# A nanobody against the helical face of a Pseudoalteromonas DUF3887 protein

This site on a DUF3887 domain-containing protein from Pseudoalteromonas posed a problem of mixed chemistry. A helical stretch placed methionine and isoleucine close to acidic and basic side chains, beside a cluster of phenylalanines. A binder had to cover the greasy surface without stranding the nearby charges. All structures and binding effects described here were computed, and none was measured at the bench.

Target sequence: MKQLSLNLAALGFLVTSSVAYADYTAELEIDRMQDTPFKECSDYTFRQVMNNFFTELTWDYLTSDWGRNYINIDGYVEEEGEKFDFLLQYEVKSDGTFEFNAMEFLGKAKDDSFIIMMLDKICYHSTSD

Starting nanobody: QVQLVESGGGLVQAGGSLRLSCVVSGSNFSSDSLGWYRQAPGKQRELVAAILISGSLYYVDSVKGRFTISKDNAKKTVYLQMNSLKPEDTADYFCNLLGGFGNQPPVWGQGTQVTVSS

Predicted complex (target, then binder):
Amino acid sequence: MKQLSLNLAALGFLVTSSVAYADYTAELEIDRMQDTPFKECSDYTFRQVMNNFFTELTWDYLTSDWGRNYINIDGYVEEEGEKFDFLLQYEVKSDGTFEFNAMEFLGKAKDDSFIIMMLDKICYHSTSD
Amino acid sequence: QVQLVESGGGLVQAGGSLRLSCVVSGSNFSSDSLGWYRQAPGKQRELVAAILISGSLYYVDSVKGRFTISKDNAKKTVYLQMNSLKPEDTADYFCNLLGGFGNQPPVWGQGTQVTVSS
């Protein structure tokens, strides 16, 4: 857990408490997303499909400069001895749903056809093996 | 190396039908996600229809109910049946794999021109 340089204990700084609360909220939102059904194959949760398809997963909660909240899922796929870096980003909506926002492959934004194919592959991997 | 050969385009009046074919070689056809794209002059290439590896079908909203994608694994051929054609369907049509993870150069066929007159 990274504390944003505001984690001071002396005198119980309110800023330190705010940072700790924000970290707790991020952990709760990530956990809630992980237990949410994956839209492309709703018999499986995000936790299941992402862990089945990717290696070295990292989940990060962030707020944009414009106050919108996102969860980044960073992972790797190994094929023929090569690692391929993926980033999936979902927006955390005010109604509590998670909406797909963007996908990067090897650090580059991908178009709708690549995204459609990849989300299908992520689901298919969990169903077939 | 994957090769794609499109055919079946032509000039047709609005309301007419065409069936496009695409022969795919150099891939494991049955295990690939396959799609039809189109590109009108001055516009970016867009995905029109796809058969995903799961068997699910995708269609862009403007063609739903009018176009049908299908494939024949034995012939390694993907088809696009286009019915109730409109002038806005006028474009070069291309088939392709929906891709994989690699940074391989784009591989496109020559395409097949569809022109719909009013």
């Amino acid at each position: 857990m990274k504390q944003l340089s505001l984690n001071l204990a002396a005198l119980g700084f309110l800023v330190t408490s705010s940072v700790a609360y924000a970290d707790y909220t991020a952990e709760l939102e990530i956990d809630r997303m992980q237990d949410t059904p994956f839209k492309e194959c709703s018999d499986y949760t995000f936790r299941q499909v992402m862990n089945n398809f990717f290696t070295e997963l990292t989940w990060d909660y962030l707020t944009s400069d414009w106050g919108r909240n996102y969860i980044n899922i960073d992972g790797y796929v190994e094929e023929e001895g090569e690692k391929f870096d993926f980033l999936l980003q979902y927006e955390v909506k005010s109604d509590g749903t998670f909406e797909f926002n963007a996908m990067e492959f090897l650090g580059k934004a991908k178009d709708d056809s690549f995204i459609i194919m990849m989300l299908d592959k992520i689901c298919y991997h969990s169903t077939s093996d | 190396q994957v090769q794609l050969v499109e055919s079946g385009g032509g000039l047709v009046q609005a309301g007419g039908s065409l069936r496009l074919s695409c022969v795919v070689s150099g891939s494991n056809f049955s295990s690939d996600s396959l799609g039809w794209y189109r590109q009108a002059p001055g516009k970016q290439r867009e995905l029109v229809a796809a058969i995903l590896i799961s068997g699910s079908l995708y269609y862009v909203d403007s063609v739903k109910g009018r176009f049908t994608i299908s494939k024949d694994n034995a012939k390694k051929t993907v088809y696009l049946q286009m019915n109730s054609l409109k002038p806005e369907d006028t474009a070069d049509y291309f088939c392709n794999l929906l891709g994989g993870f690699g940074n391989q150069p784009p591989v496109w066929g020559q395409g097949t021109q569809v022109t719909v007159s009013s």

Residues are numbered sequentially along each chain, not by an antibody scheme. Each design was made from, and compared with, the best one so far, called the template.

In the starting model, the nanobody's CDR2 lay along target I116, D120 and Y124, with I53 and S54 hydrogen-bonding to D120. In CDR3, L98 rested on target M117, and F101 reached a patch that included target F84, F86, F105 and M118. Framework residues Y37 and L47 met target S113.

## CDR2 and the tip of CDR3

The first design combined I53H and Y58E in CDR2 and was a poorer predicted binder than the template. I53 had bonded to target D120 through its backbone and leaned on Y124, while Y58 had covered target I116. The variant could not be placed reliably. A carboxylate may have been a poor neighbor for isoleucine, but the two mutations were not separated.

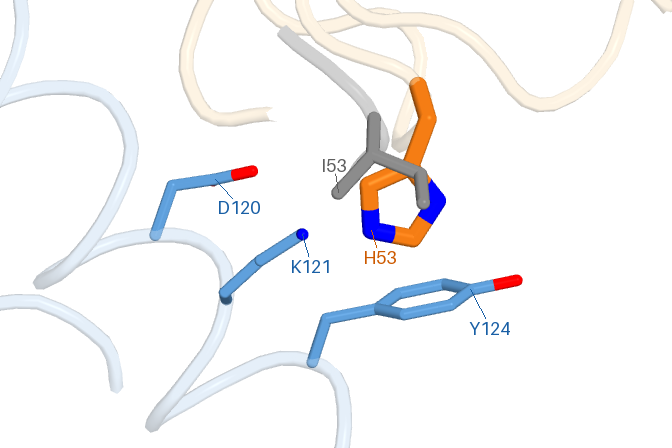
I53H, overlaid on the template's pose near target D120, K121 and Y124, with the old side chain gray, the new one orange and target residues blue. Throughout, dashed lines are the polar contacts of just the one model drawn; the description keeps to bonds found in a majority of the models.

G102L, in CDR3, scored level with the template. The glycine had no consistent partner, whereas leucine reached target E79 and F84. Neighboring binder residue F101 gained target F114 and gave up E79. The extra bulk was accommodated without a net predicted gain, and the template stayed.

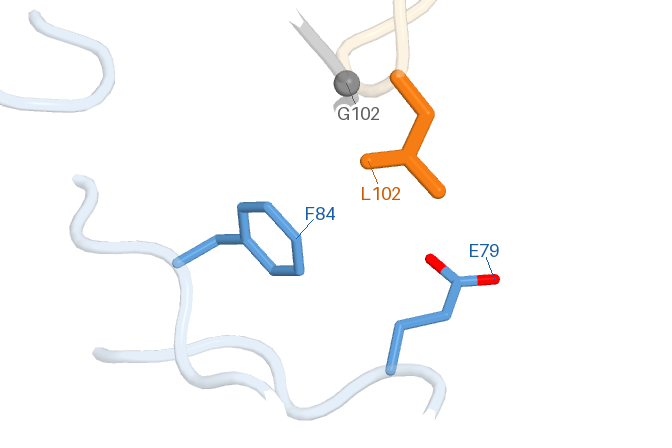
G102L with target E79 and F84.

Pairing Y58I with G102N was expected to hurt binding. It removed the aromatic ring from target I116 and put a polar amide at a previously unengaged position near the hydrophobic patch. Either could have been costly, and no dependable pose emerged to distinguish them.

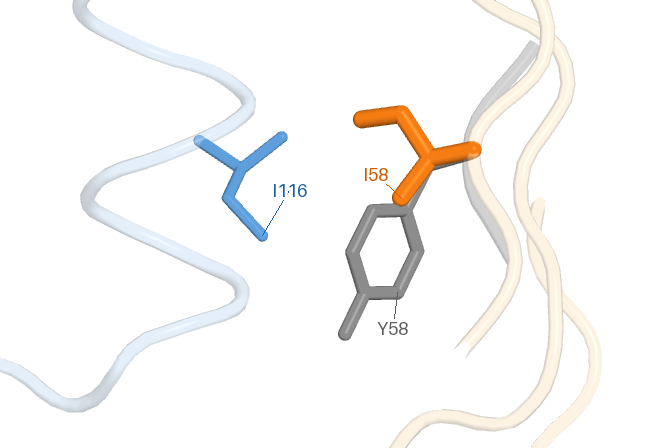
Y58I, superimposed on the template's pose, beside target I116.

## The helix face around target M117 and D120

A design carrying S54K and G99D scored below the template. S54 had held target D120 through both backbone and side chain, and G99 in CDR3 had only grazed target M117. Although lysine complements aspartate in charge, its long chain may have been unable to reproduce serine's short-range bond. The placement was uncertain, and the new aspartate near methionine could also have been responsible.

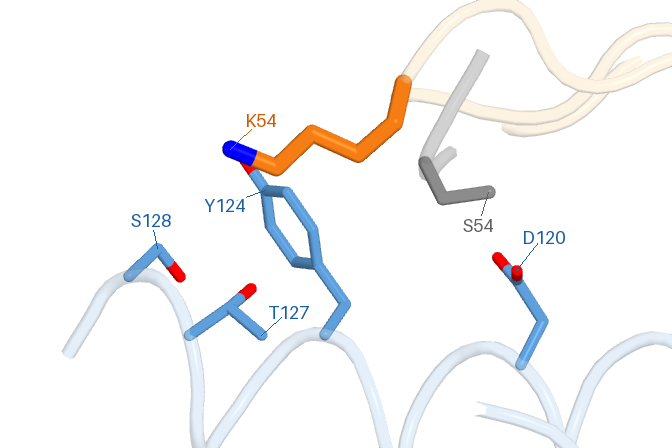
S54K, set onto the template's pose, with target D120, Y124, T127 and S128.

S33M, alone in CDR1, was expected to reduce affinity. The serine had sat at the very edge of target M117. Methionine offered more nonpolar surface, yet the complex was no longer modelled with confidence, perhaps because there was too little room for it.

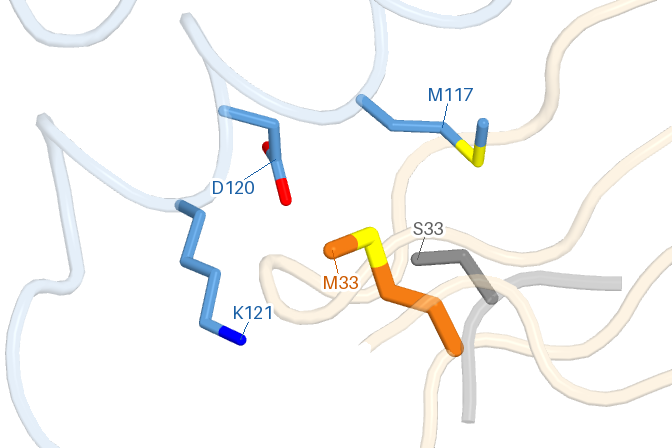
S33M near target M117, D120 and K121.

The conservative CDR3 mutation L98I also gave a poorer predicted binder. Leucine had lain against target M117, and its isomer yielded no trustworthy pose. The contacts did not explain the loss.

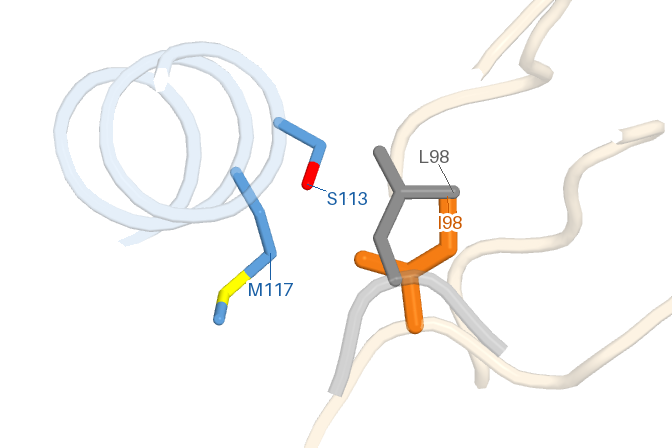
L98I next to target S113 and M117.

Together, I53V and S54Y were expected to weaken binding. Both original residues had bonded to target D120. Valine shortened the side chain facing target Y124, while tyrosine put a large ring where a small hydroxyl had fitted. Crowding at D120 was plausible, though the variant's position was too uncertain to confirm it.

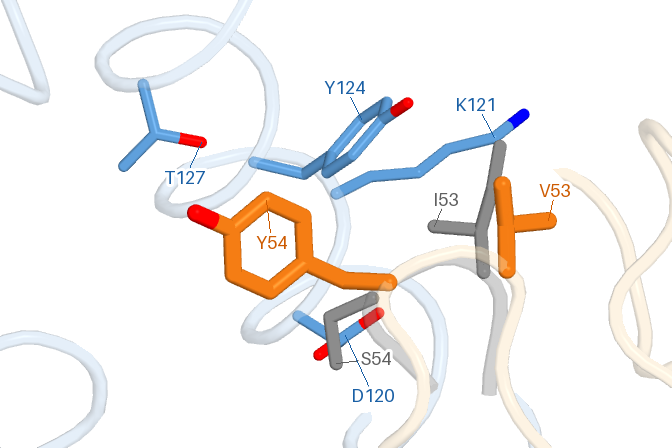
S54Y and I53V, overlaid on the template's pose, with target D120, K121, Y124 and T127.

L98F scored about the same as the template. An aromatic ring can pair well with methionine, but without a reliable pose it was unclear whether this one kept leucine's contact with target M117. The starting sequence remained the template.

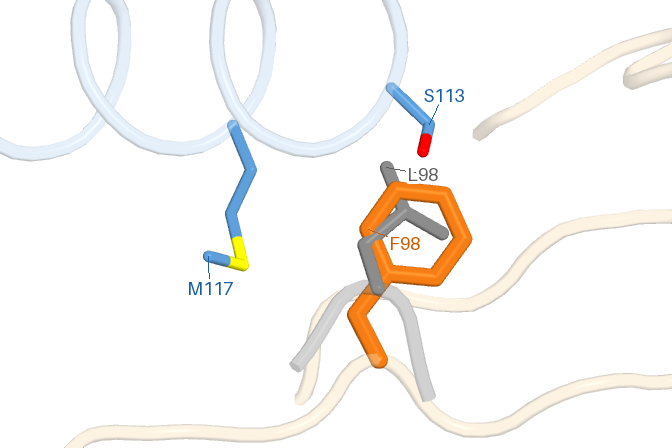
L98F alongside target S113 and M117.

## The phenylalanine patch

The combination of S56K and G102W made a better predicted binder. In CDR2, S56 had only brushed target D120, whereas K56 hydrogen-bonded to the backbone of target E40. In CDR3, W102 spread over target F84, F86, F105, F114 and M118 and hydrogen-bonded to E79. An indole suited that setting, offering a broad hydrophobic face and a hydrogen-bond donor.

The pose shifted as well: binder F101 let go of target V77, E79 and F84, and binder N103 picked up F84. The gain could not be assigned to either mutation alone, and both were carried into the new template.

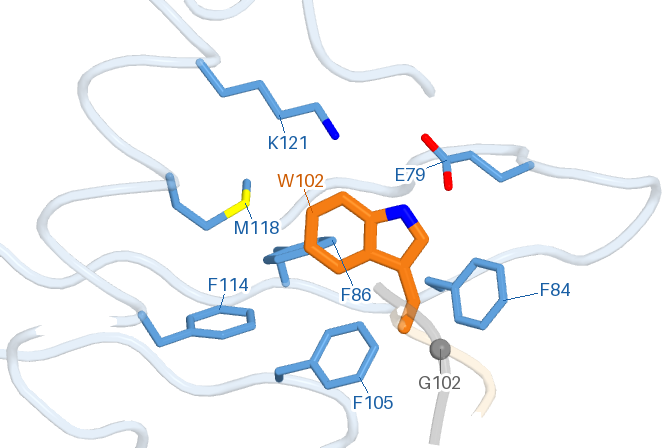
G102W among target E79, F84, F86, F105, F114, M118 and K121.

N103F left predicted binding essentially unchanged. Asparagine had already touched target F84, and phenylalanine kept that contact while adding E79. A ring beside a carboxylate probably offered little, and the mutation was not retained.

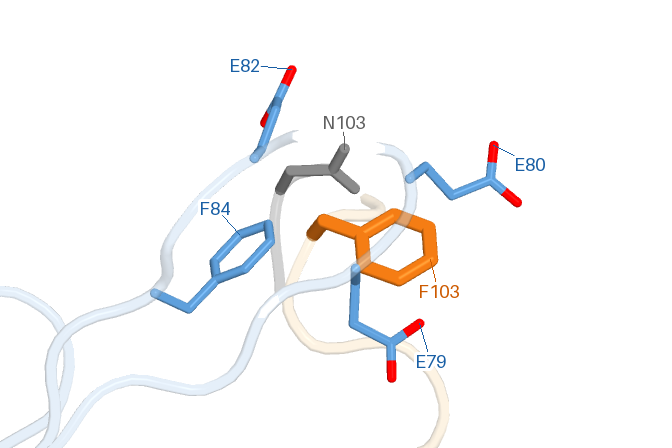
N103F with target E79, E80, E82 and F84.

## CDR2 and CDR3 along the helix

I53E was expected to enhance affinity greatly. Glutamate preserved isoleucine's backbone bond to target D120 and its contact with Y124. It added a salt bridge to target K121 and both touched and hydrogen-bonded to H125. Elsewhere, binder S54 gained target Y124 and Y37 met S113, while N103 lost F84.

The likely explanation was that glutamate's methylenes could still lie against the tyrosine while its carboxylate reached polar partners that isoleucine could not use. The histidine and valine tried earlier, each with a second mutation, lacked that negative charge. This design became the template.

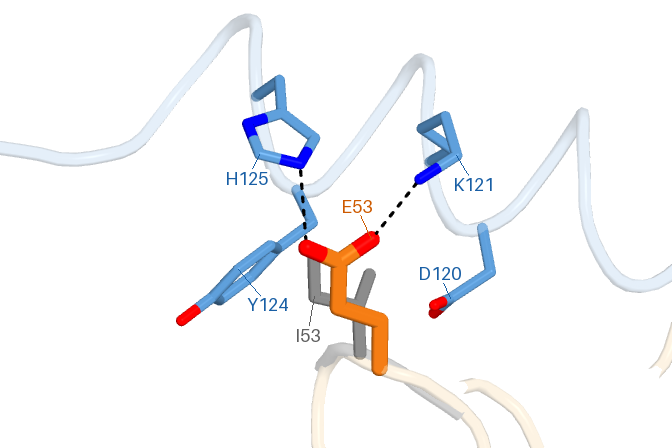
I53E with target D120, K121, Y124 and H125.

S31T with F101N scored above that template. In CDR1, S31 had made no lasting contact, and T31 just reached target K121. F101 had touched target F114 and M118, but N101 had no regular partner.

The nanobody shifted again. W102 gained target M117 and K121 and a backbone hydrogen bond with K110, while binder Y37 and L47 left target S113 and Y58 left I116. Removing one ring may have let the adjacent tryptophan settle against the helix, although the threonine's contribution was not isolated. Both mutations were kept.

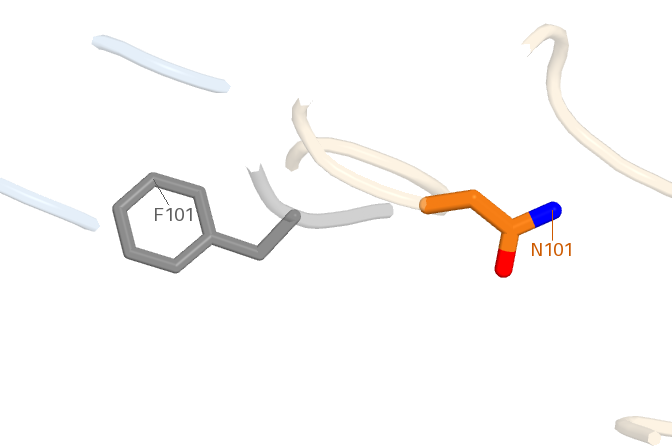
F101N, with the earlier binder laid onto the new pose and no target residue near enough to be drawn.

Y59F and L98V together were expected neither to help nor to hurt. In CDR2, position 59 lost its faint contact with target Q3. V98 kept target S113 and M117 but dropped I116, which binder Y58 regained. Binder S33 also lost target M117, and N103 lost L106. Valine's acceptance here, albeit in a different background, argued against blaming β-branching alone for the L98I result. The template was unchanged.

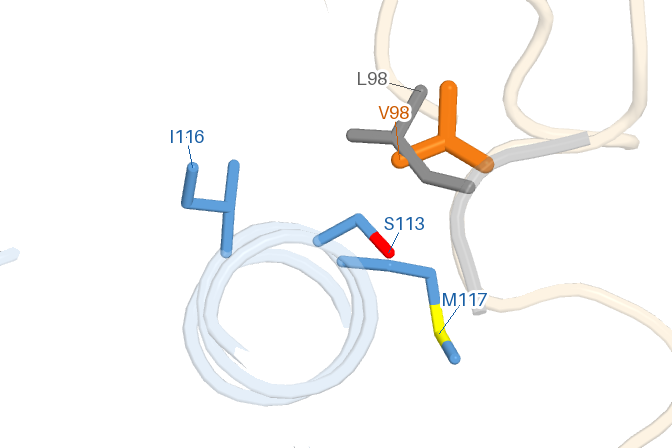
L98V with target S113, I116 and M117.

The design with S54G and Y58F scored far below the template. S54 had bonded twice to target D120 and touched Y124, and Y58 now lay against target L4 and L8. Each mutation removed a hydroxyl, and no credible pose remained. Losing the serine's bond was the likelier cause, but Y58F could not be cleared.

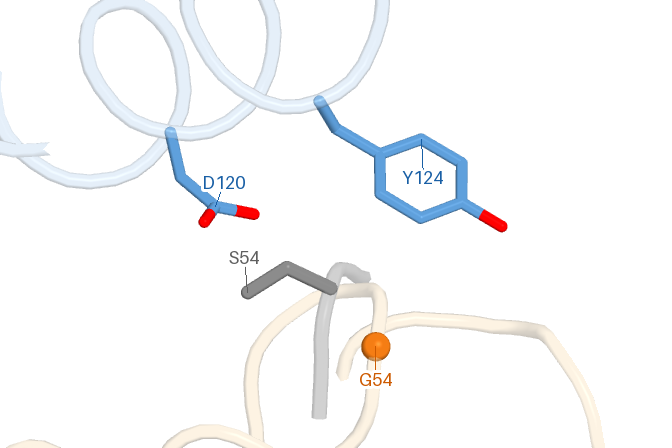
S54G beside target D120 and Y124.

S54L by itself gave a much poorer predicted binder. The serine's bonds to target D120 and its contact with Y124 gave way to an unresolved placement. Leucine brought nonpolar bulk to a carboxylate and had no side-chain donor to offer. Along with the lysine, tyrosine and glycine designs, this suggested that the position needed a side chain both small and able to hydrogen-bond.

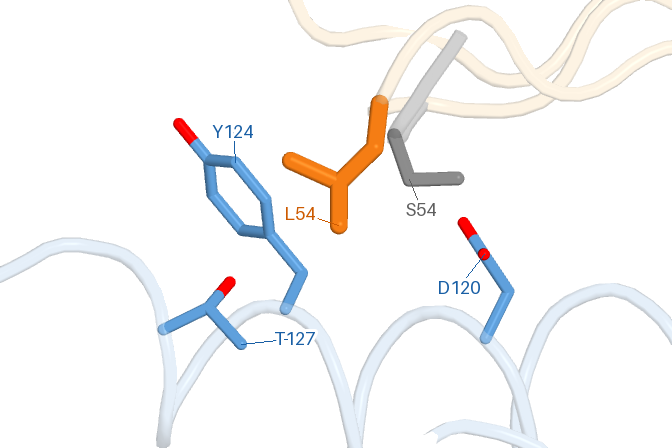
S54L near target D120, Y124 and T127.

## The assembled interface

The best design carried S31T, I53E, S56K, F101N and G102W. It was a far better predicted binder than the starting nanobody, with an interface modelled at moderate confidence.

Final sequence: QVQLVESGGGLVQAGGSLRLSCVVSGSNFSTDSLGWYRQAPGKQRELVAAILESGKLYYVDSVKGRFTISKDNAKKTVYLQMNSLKPEDTADYFCNLLGGNWNQPPVWGQGTQVTVSS

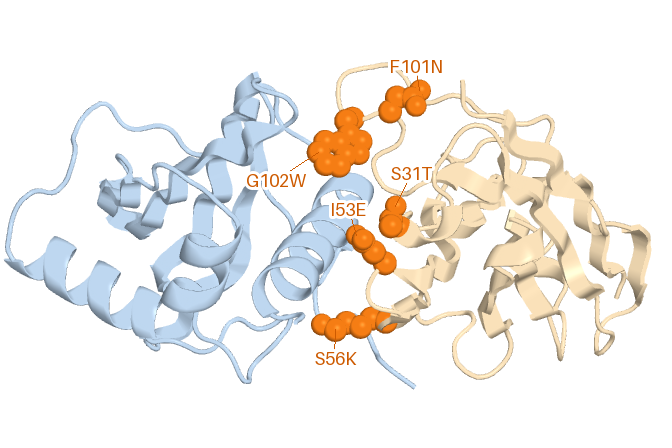
The whole final complex, with the target pale blue, the binder pale orange and side chains that differ from the start as orange spheres.

The predictions favored a polar CDR2 grip on the target helix. Binder position 53 did best as glutamate, reaching target K121 and H125, and position 54 as serine, bonded to D120. Around them, binder L52 covered target L4, I116 and D120, L57 bonded backbone to backbone with target L4, and K56 reached the backbone of target E40.

For the hydrophobic surface, the models favored tryptophan at binder position 102, against target F105, F114, M117 and M118, with no need for a second ring at 101. Leucine at 98 covered target S113, I116 and M117, and neither phenylalanine nor valine improved on it. Extra aromatic bulk at 103 brought no predicted benefit.

The mutations to avoid, on these predictions, were replacements of S54, methionine at 33 and isoleucine at 98. Y58 also looked worth keeping, since every design that changed it scored lower, though always in the company of another mutation.